Design review of a minibinder against a periplasmic protein

This site on the target, a periplasmic protein, poses a mixed chemical problem. Leucine, isoleucine and methionine side chains lie among charged groups, most of them acidic, so a binder must cover greasy surface without burying charges unpaired.

Target sequence: MKKLLIILALISRLIAEDSSDLDEIKEEDIPKILSIIKDGTKEHLPMMLDDYTTLVDIVSVNNAIEYRNRINSANEHVKTILKADKGTLIKTTFDNNKSYLCSDYETRSLLKKGAVFIYVFYDMNNAELFKFSIQEKDCQ

Starting binder, 68 residues in three helices: SKEEIRILAFVLTILLKFAYRYLSEEQVKEFVASTLRKIDEIDDDATRERIKKIFLEILEKVKEEHKQ

The two are predicted to dock like this:
């Protein structure tokens, strides 16, 4: 809330002319863009993404943004998947996030400029279950 | 300024798409209302109305894409 408001206020003081093209993102803007995404997202955390997954933290450093998730490992269905089919869970989660980031215009533009999207998943005891990243090379 | 408007529009699009993808309808409405309240706090009338127009255009675009 407070950081987004400050950014909006600063922009309001500096606006002079219409922007030319929303499509042109510069490589040097990536750390700033990711930081603003982090701040805007962090204001709404924790965020339940689905019945079993909660986004609990987000950080950005340089050209990387890291989404930190908690999986409800106390749920019996989730326990079964983690015991018997963890590899499929990882692959499905990777493929779903890759498909979105690669096909969405804005996130694909970030990937093309060198952004790295990192996804970390913890159990209910905050132990890391798995982690992966998505970069432009993954959109092949 | 031009750069900052472009960055703001880009980030707002990403955040709105994230909200529509993961949040409930009620949570999305609150995100939108909160953003509009912040825009309304902008002192300069011309700047406020321009940013508001940009945000509403992005919101309509994201709503339309979400239906599909």
């Amino acid at each position: 809330m407070k950081k987004l408001l400050i950014i909006l206020a600063l922009i309001s003081r500096l606006i002079a002319e219409d922007s030319s093209d929303l499509d042109e993102i510069k490589e040097e803007d990536i750390p700033k863009i990711l930081s603003i995404i982090k701040d805007g997202t962090k204001e709404h955390l924790p965020m339940m993404l689905d019945d079993y997954t909660t986004l609990v933290d987000i950080v950005s450093v340089n050209n990387a943004i890291e989404y930190r998730n908690r999986i409800n490992s106390a749920n019996e269905h989730v326990k079964t998947i983690l015991k018997a089919d963890k590899g499929t869970l990882i692959k499905t989660t990777f493929d779903n996030n890759k498909s979105y980031l690669c096909s969405d215009y804005e996130t694909r533009s970030l990937l093309k400029k060198g952004a790295v999207f990192i996804y970390v998943f913890y159990d209910m005891n905050n132990a890391e279950l798995f982690k992966f990243s998505i970069q432009e090379k993954d959109c092949q | 300024s031009k750069e900052e408007i472009r960055i703001l529009a880009f980030v707002l699009t990403i955040l709105l798409k994230f909200a529509y993808r993961y949040l409930s309808e009620e949570q999305v409405k609150e995100f939108v209302a909160s953003t509009l309240r912040k825009i309304d706090e902008i002192d300069d009338d011309a700047t406020r109305e321009r940013i508001k127009k940009i945000f509403l255009e992005i919101l309509e675009k994201v709503k339309e894409e979400h239906k599909q």

All structures and binding effects described here are computed, and none has been measured. Each mutant is made from and compared with the best design so far, and its replacements carry forward only where stated. Target residues are always marked as such, and the others belong to the binder.

Mutant 1. F31→H alters a helix 2 residue that rests against target H44. Were the binder to take it on, the predicted result would be essentially no change in binding. The histidine keeps the contact and adds a hydrogen bond to target H44, whose benefit may be offset by the cost of taking a polar ring out of water.

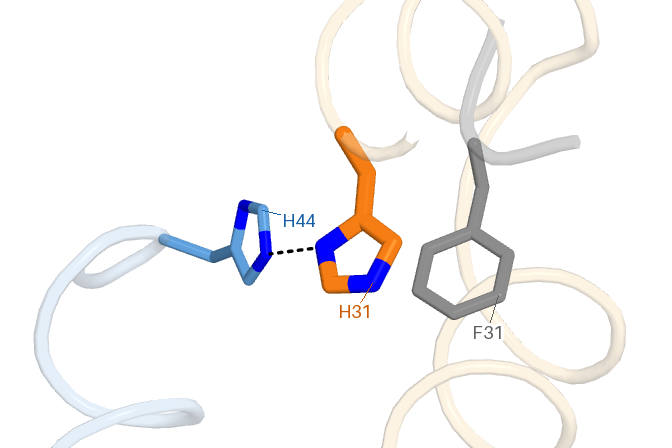
F31→H beside target H44, with the old side chain gray, the new one orange and target residues blue. Here and below, any dashes link polar atoms that lie close in one sampled model; the text counts only contacts that most of the models share.

Mutant 2. K2→R and R21→W both fall in helix 1, where K2 grazes target E17, D18 and S19, and R21 lies against target Y100. Introduce both and what you get is a predicted decline in binding. Neither new side chain holds a lasting contact, the binder shifts, and R50 loses its salt bridge to target D18. Either replacement could be responsible.

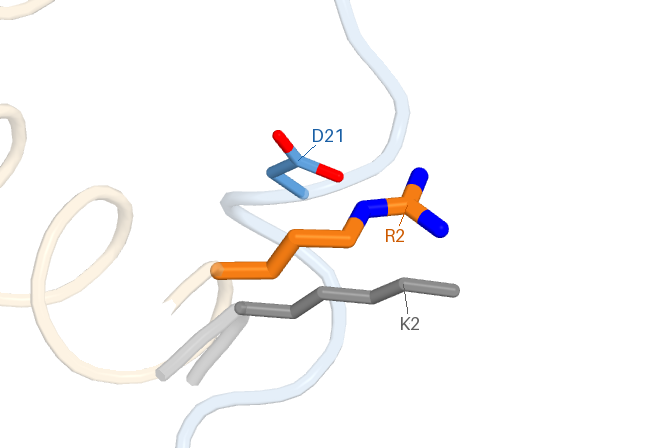
K2→R with target D21, the old binder overlaid on the new pose.

Mutant 3. R6→A and F18→M change helix 1. R6 touches target L22 and E24 and hydrogen-bonds to the latter's backbone, but sits near the like charge of target K26. F18 meets target M47 and L55. This variant gains predicted affinity and becomes the best design so far. A6 only brushes target L22 and E24, M18 settles against target T41 and M47, and E3 gains contact with target D29. Relief of charge repulsion, a more adaptable side chain at 18, or both may account for the gain.

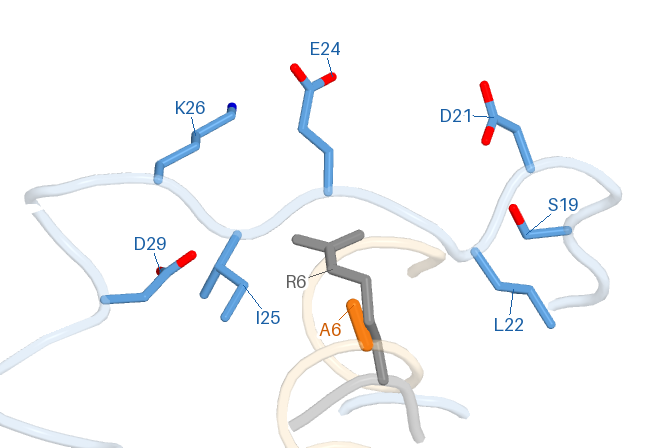
R6→A among target L22, E24, I25 and K26.

Mutant 4. F10→V shrinks a helix 1 side chain lying against target I25, E106, S109 and L110. Per the calculation, it appears to boost binding greatly, and it is carried forward. Valine gives up target S109 but adds target L22 and I33, while I14 now reaches target T107. The bulky ring probably kept the helix from seating closely against this aliphatic surface.

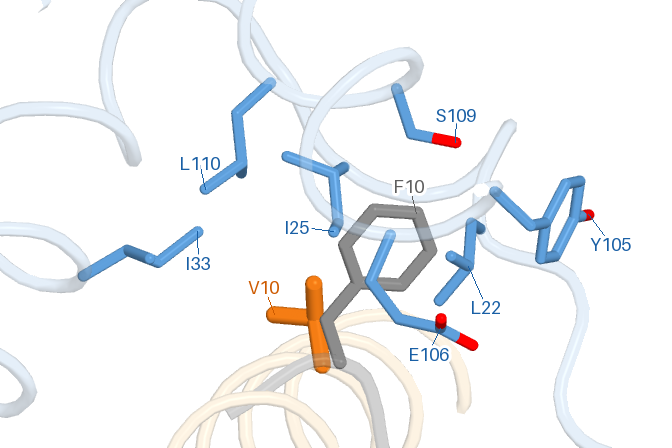
F10→V among target L22, I25, I33, E106 and L110.

Mutant 5. E3→R reverses a helix 1 charge that pairs with target K26 but lies close to the acidic target D29. Were the binder to adopt it, no real change in binding would be expected. Arginine touches target E24 and forms salt bridges with target E28 and D29, apparently trading one favorable pairing for another.

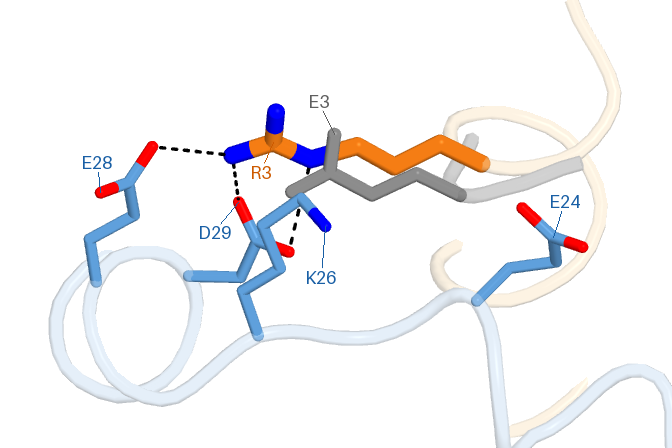
E3→R with target E24, K26, E28 and D29.

Mutant 6. E3→T removes that same salt bridge to target K26, while V11→F enlarges a helix 1 residue seated on target I33 and I36. Introduce the pair and you get a steep decline in predicted binding. The binder can no longer be placed reliably, so new contacts cannot be read. Crowding by the ring at 11 is plausible, although the threonine may contribute.

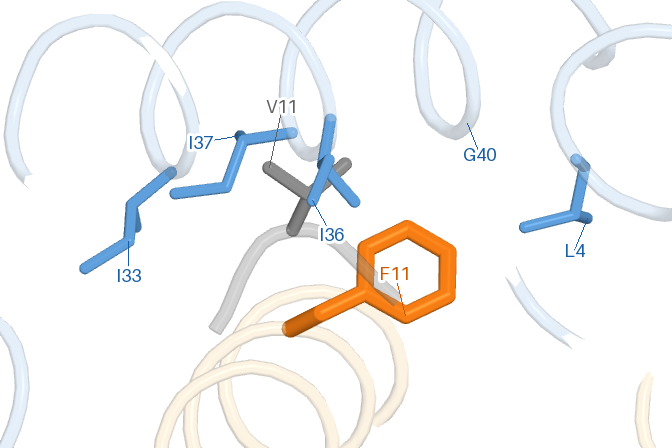
V11→F near target I33, I36, I37 and G40.

Mutant 7. K61→R alters a helix 3 residue with no stable partner on the target. The variant roughly keeps its predicted affinity. Arginine forms a salt bridge with target E106, which may add little because K17 already pairs with that carboxylate.

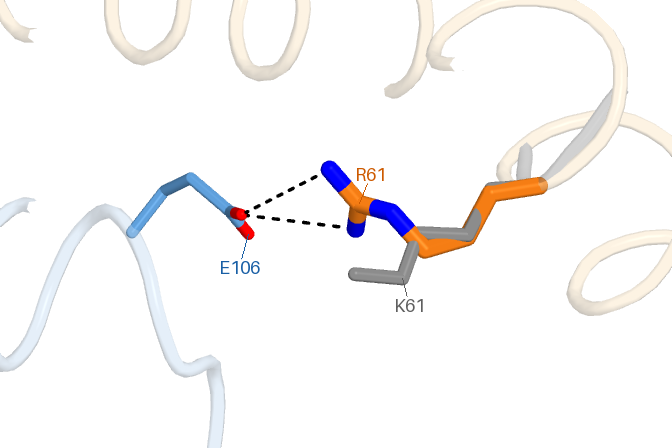
K61→R with target E106, the old binder overlaid on the new pose.

Mutant 8. I51→V in helix 3 and K67→E in the terminal loop replace residues that now have no consistent contact with the target. As modelled, the pair appears to be neutral for binding. V51 skims target L8 and I11, E67 stays free, and L15 picks up target I37. Both replaced positions seem peripheral.

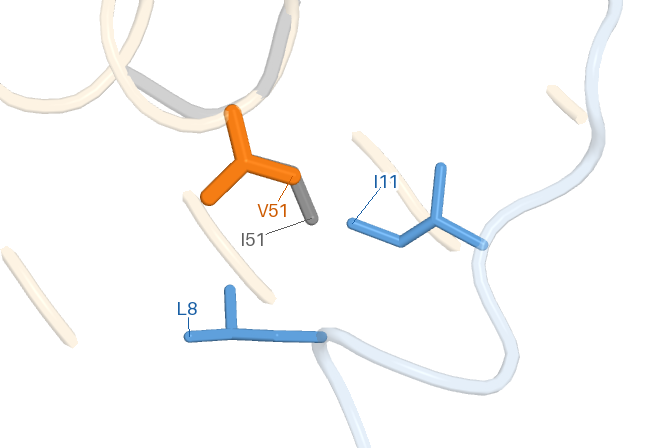
I51→V with target L8 and I11, the old binder overlaid on the new pose.

Mutant 9. R21→E and Y22→K change the end of helix 1, where R21 lightly touches target Y100 and Y22 covers target M47 and L49. Were the binder to take on both, the result would be a predicted loss of binding. The new residues keep the same partners, so contacts alone do not explain it. Lysine may cover this hydrophobic strand less well than a ring does, or glutamate may be unwelcome on an acidic target.

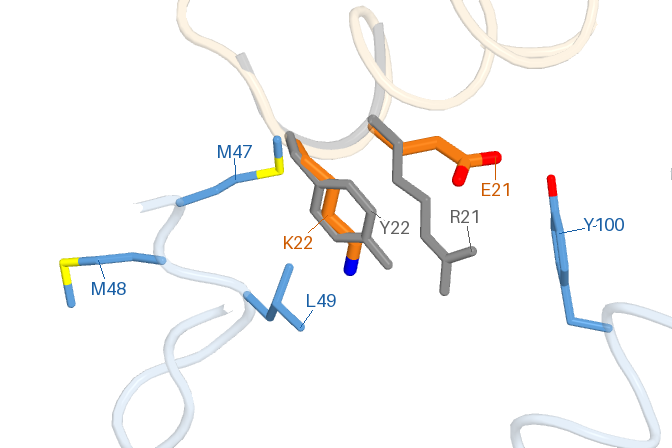
Y22→K and R21→E near target M47, L49 and Y100.

Mutant 10. A6→S and L15→T put hydroxyl groups into helix 1, where A6 sits against target L22 and I25, and L15 lies over target G40. Introduce them and what you get is a large drop in computed binding. S6 keeps target I25 and hydrogen-bonds to the backbone of target D21, but T15 loses steady contact. Glycine has no side chain to offer, so threonine may be too short to reach it, though polarity at 6 could also be costly.

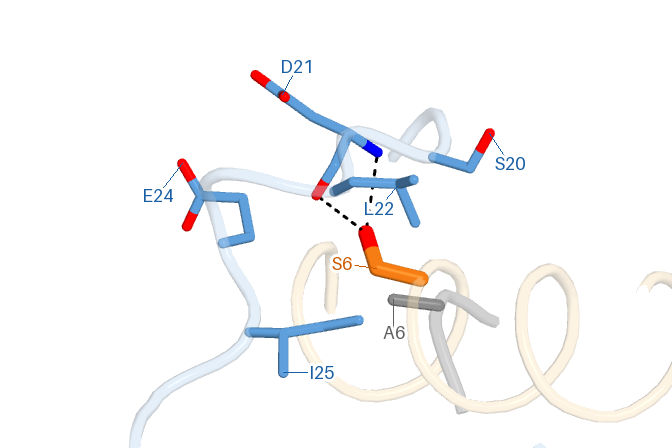
A6→S with target D21, L22 and I25, the old binder overlaid on the new pose.

Mutant 11. V11→L alters the contact with target I33 and I36, and K17→N replaces the helix 1 lysine that bridges target D104 and E106. The variant loses predicted affinity. L11 extends to target I37, while N17 only grazes target Y100 and D104. The lost salt bridges are the likelier cause, but leucine's own effect is unresolved.

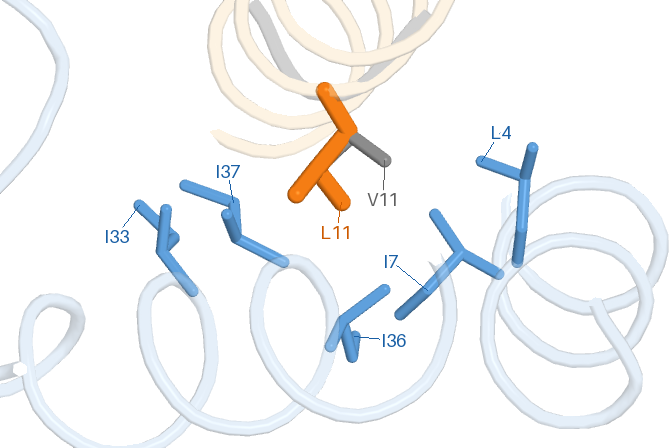
V11→L with target I33, I36 and I37, the old binder overlaid on the new pose.

Mutant 12. L59→V shortens a helix 3 residue away from the interface. Per the calculation, it appears to leave binding about the same. Valine also stays clear of the target, and a new contact between L15 and target I37 brings no evident benefit.

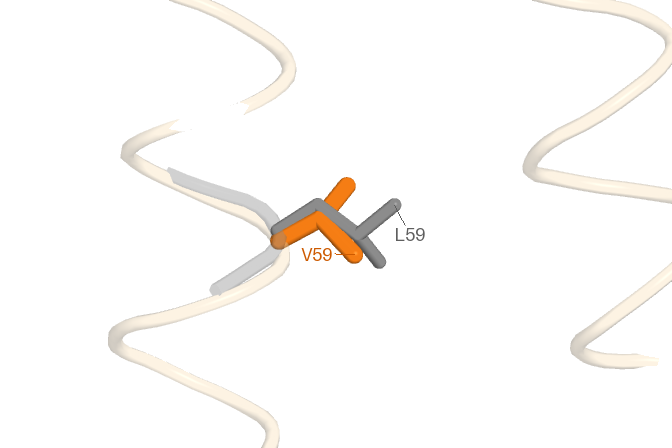
L59→V, with no target residue close enough to be drawn.

Mutant 13. A9→N enlarges a helix 1 residue that just reaches target S20. Were the binder to carry it, the expected result would be no appreciable change in binding. Asparagine brushes target L22 instead, and L15 again meets target I37. Position 9 probably lies on the rim, with room for a polar group.

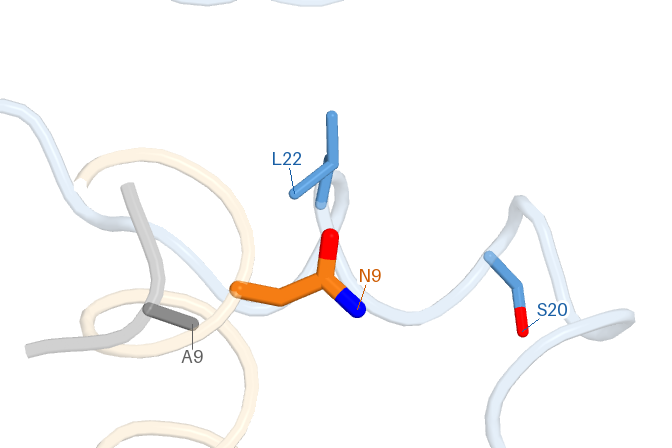
A9→N near target S20 and L22.

Mutant 14. L15→A trims the residue over target G40, and Y22→H changes the ring on target M47 and L49. Introduce both and you get a sharp fall in predicted binding. H22 keeps those partners, but A15 has no stable one. V11 loses target I33 and L23 loses target H44, while new contacts form around target L14, I15 and E17. Together with mutant 10, this suggests that position 15 needs length, although neither mutant isolates it.

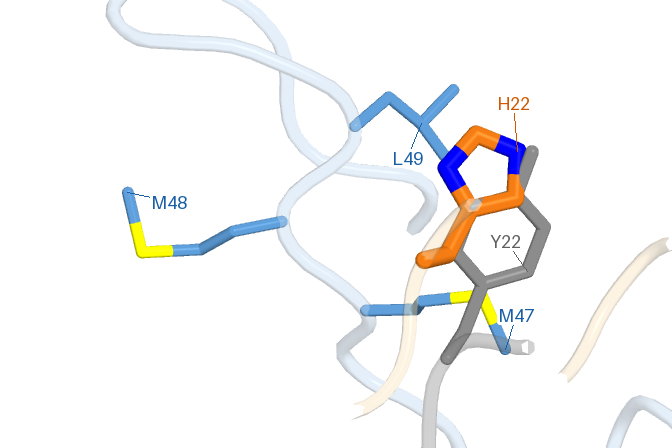
Y22→H beside target M47, M48 and L49.

Mutant 15. V11→I lengthens the residue on target I33 and I36, and F31→H revisits a ring that now only grazes target H44. The variant gains predicted affinity and becomes the best design so far. I11 keeps valine's partners, and H31 rests on and hydrogen-bonds to target H44. I14 adds target L110, L15 adds target I37, and M18 adds target H44, suggesting closer seating. F31→H alone appears neutral in mutant 1, which hints at a role for isoleucine, but the background differs and the two may cooperate.

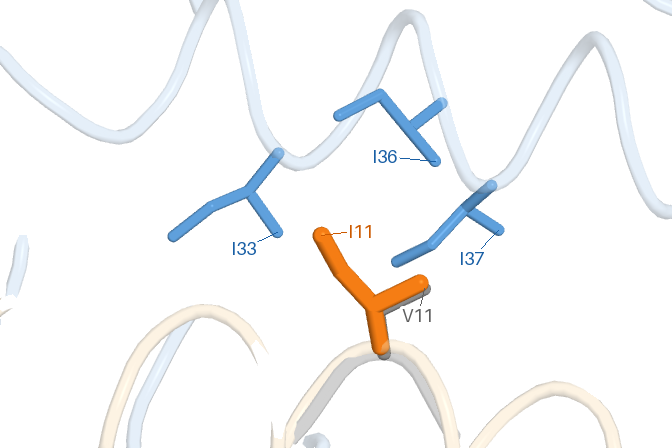
V11→I against target I33, I36 and I37.

Mutant 16. E3→R again replaces the partner of target K26, and E57→K reverses a helix 3 charge close to the like-charged target D18. As computed, the pair appears to be neutral for binding. R3 bridges target E28 and D29, while K57 only just reaches target D18. These charges are probably too exposed to water to matter much.

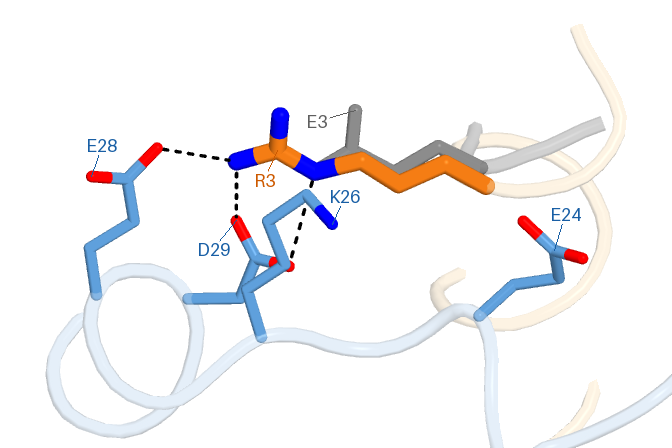
E3→R with target K26, E28 and D29, the old binder overlaid on the new pose.

The best design overall is mutant 15, which carries R6→A, F10→V, V11→I, F18→M and F31→H. It is predicted to bind far better than the starting binder, with a confidently modelled interface.

Final sequence: SKEEIAILAVILTILLKMAYRYLSEEQVKEHVASTLRKIDEIDDDATRERIKKIFLEILEKVKEEHKQ

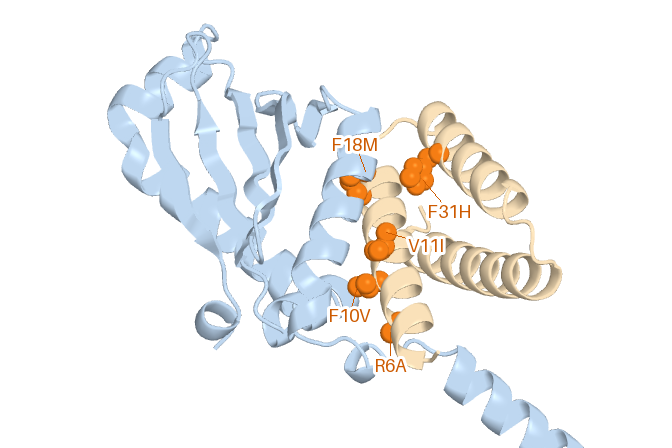
The final complex, with the target pale blue, the binder pale orange and side chains that differ from the start as orange spheres.

The predictions favor an interface carried by helix 1, with nonpolar side chains sized to fit. The clearest preference is for compact valine over phenylalanine at 10, facing target L22, I25, I33 and L110. Paired replacements point more tentatively to alanine at 6, β-branched isoleucine at 11, leucine at 15 over target G40, and flexible methionine at 18. I14 lies centrally but is untested. Around this core, the predictions favor keeping K17 at target D104 and E106, R21 at target Y100, and Y22 on target M47 and L49, with H31 a suitable partner for target H44. They argue against bulky rings at 10 and probably 11, short side chains at 15, and removing the positive charge at 17. New salt bridges from positions 3 and 61 bring no predicted gain.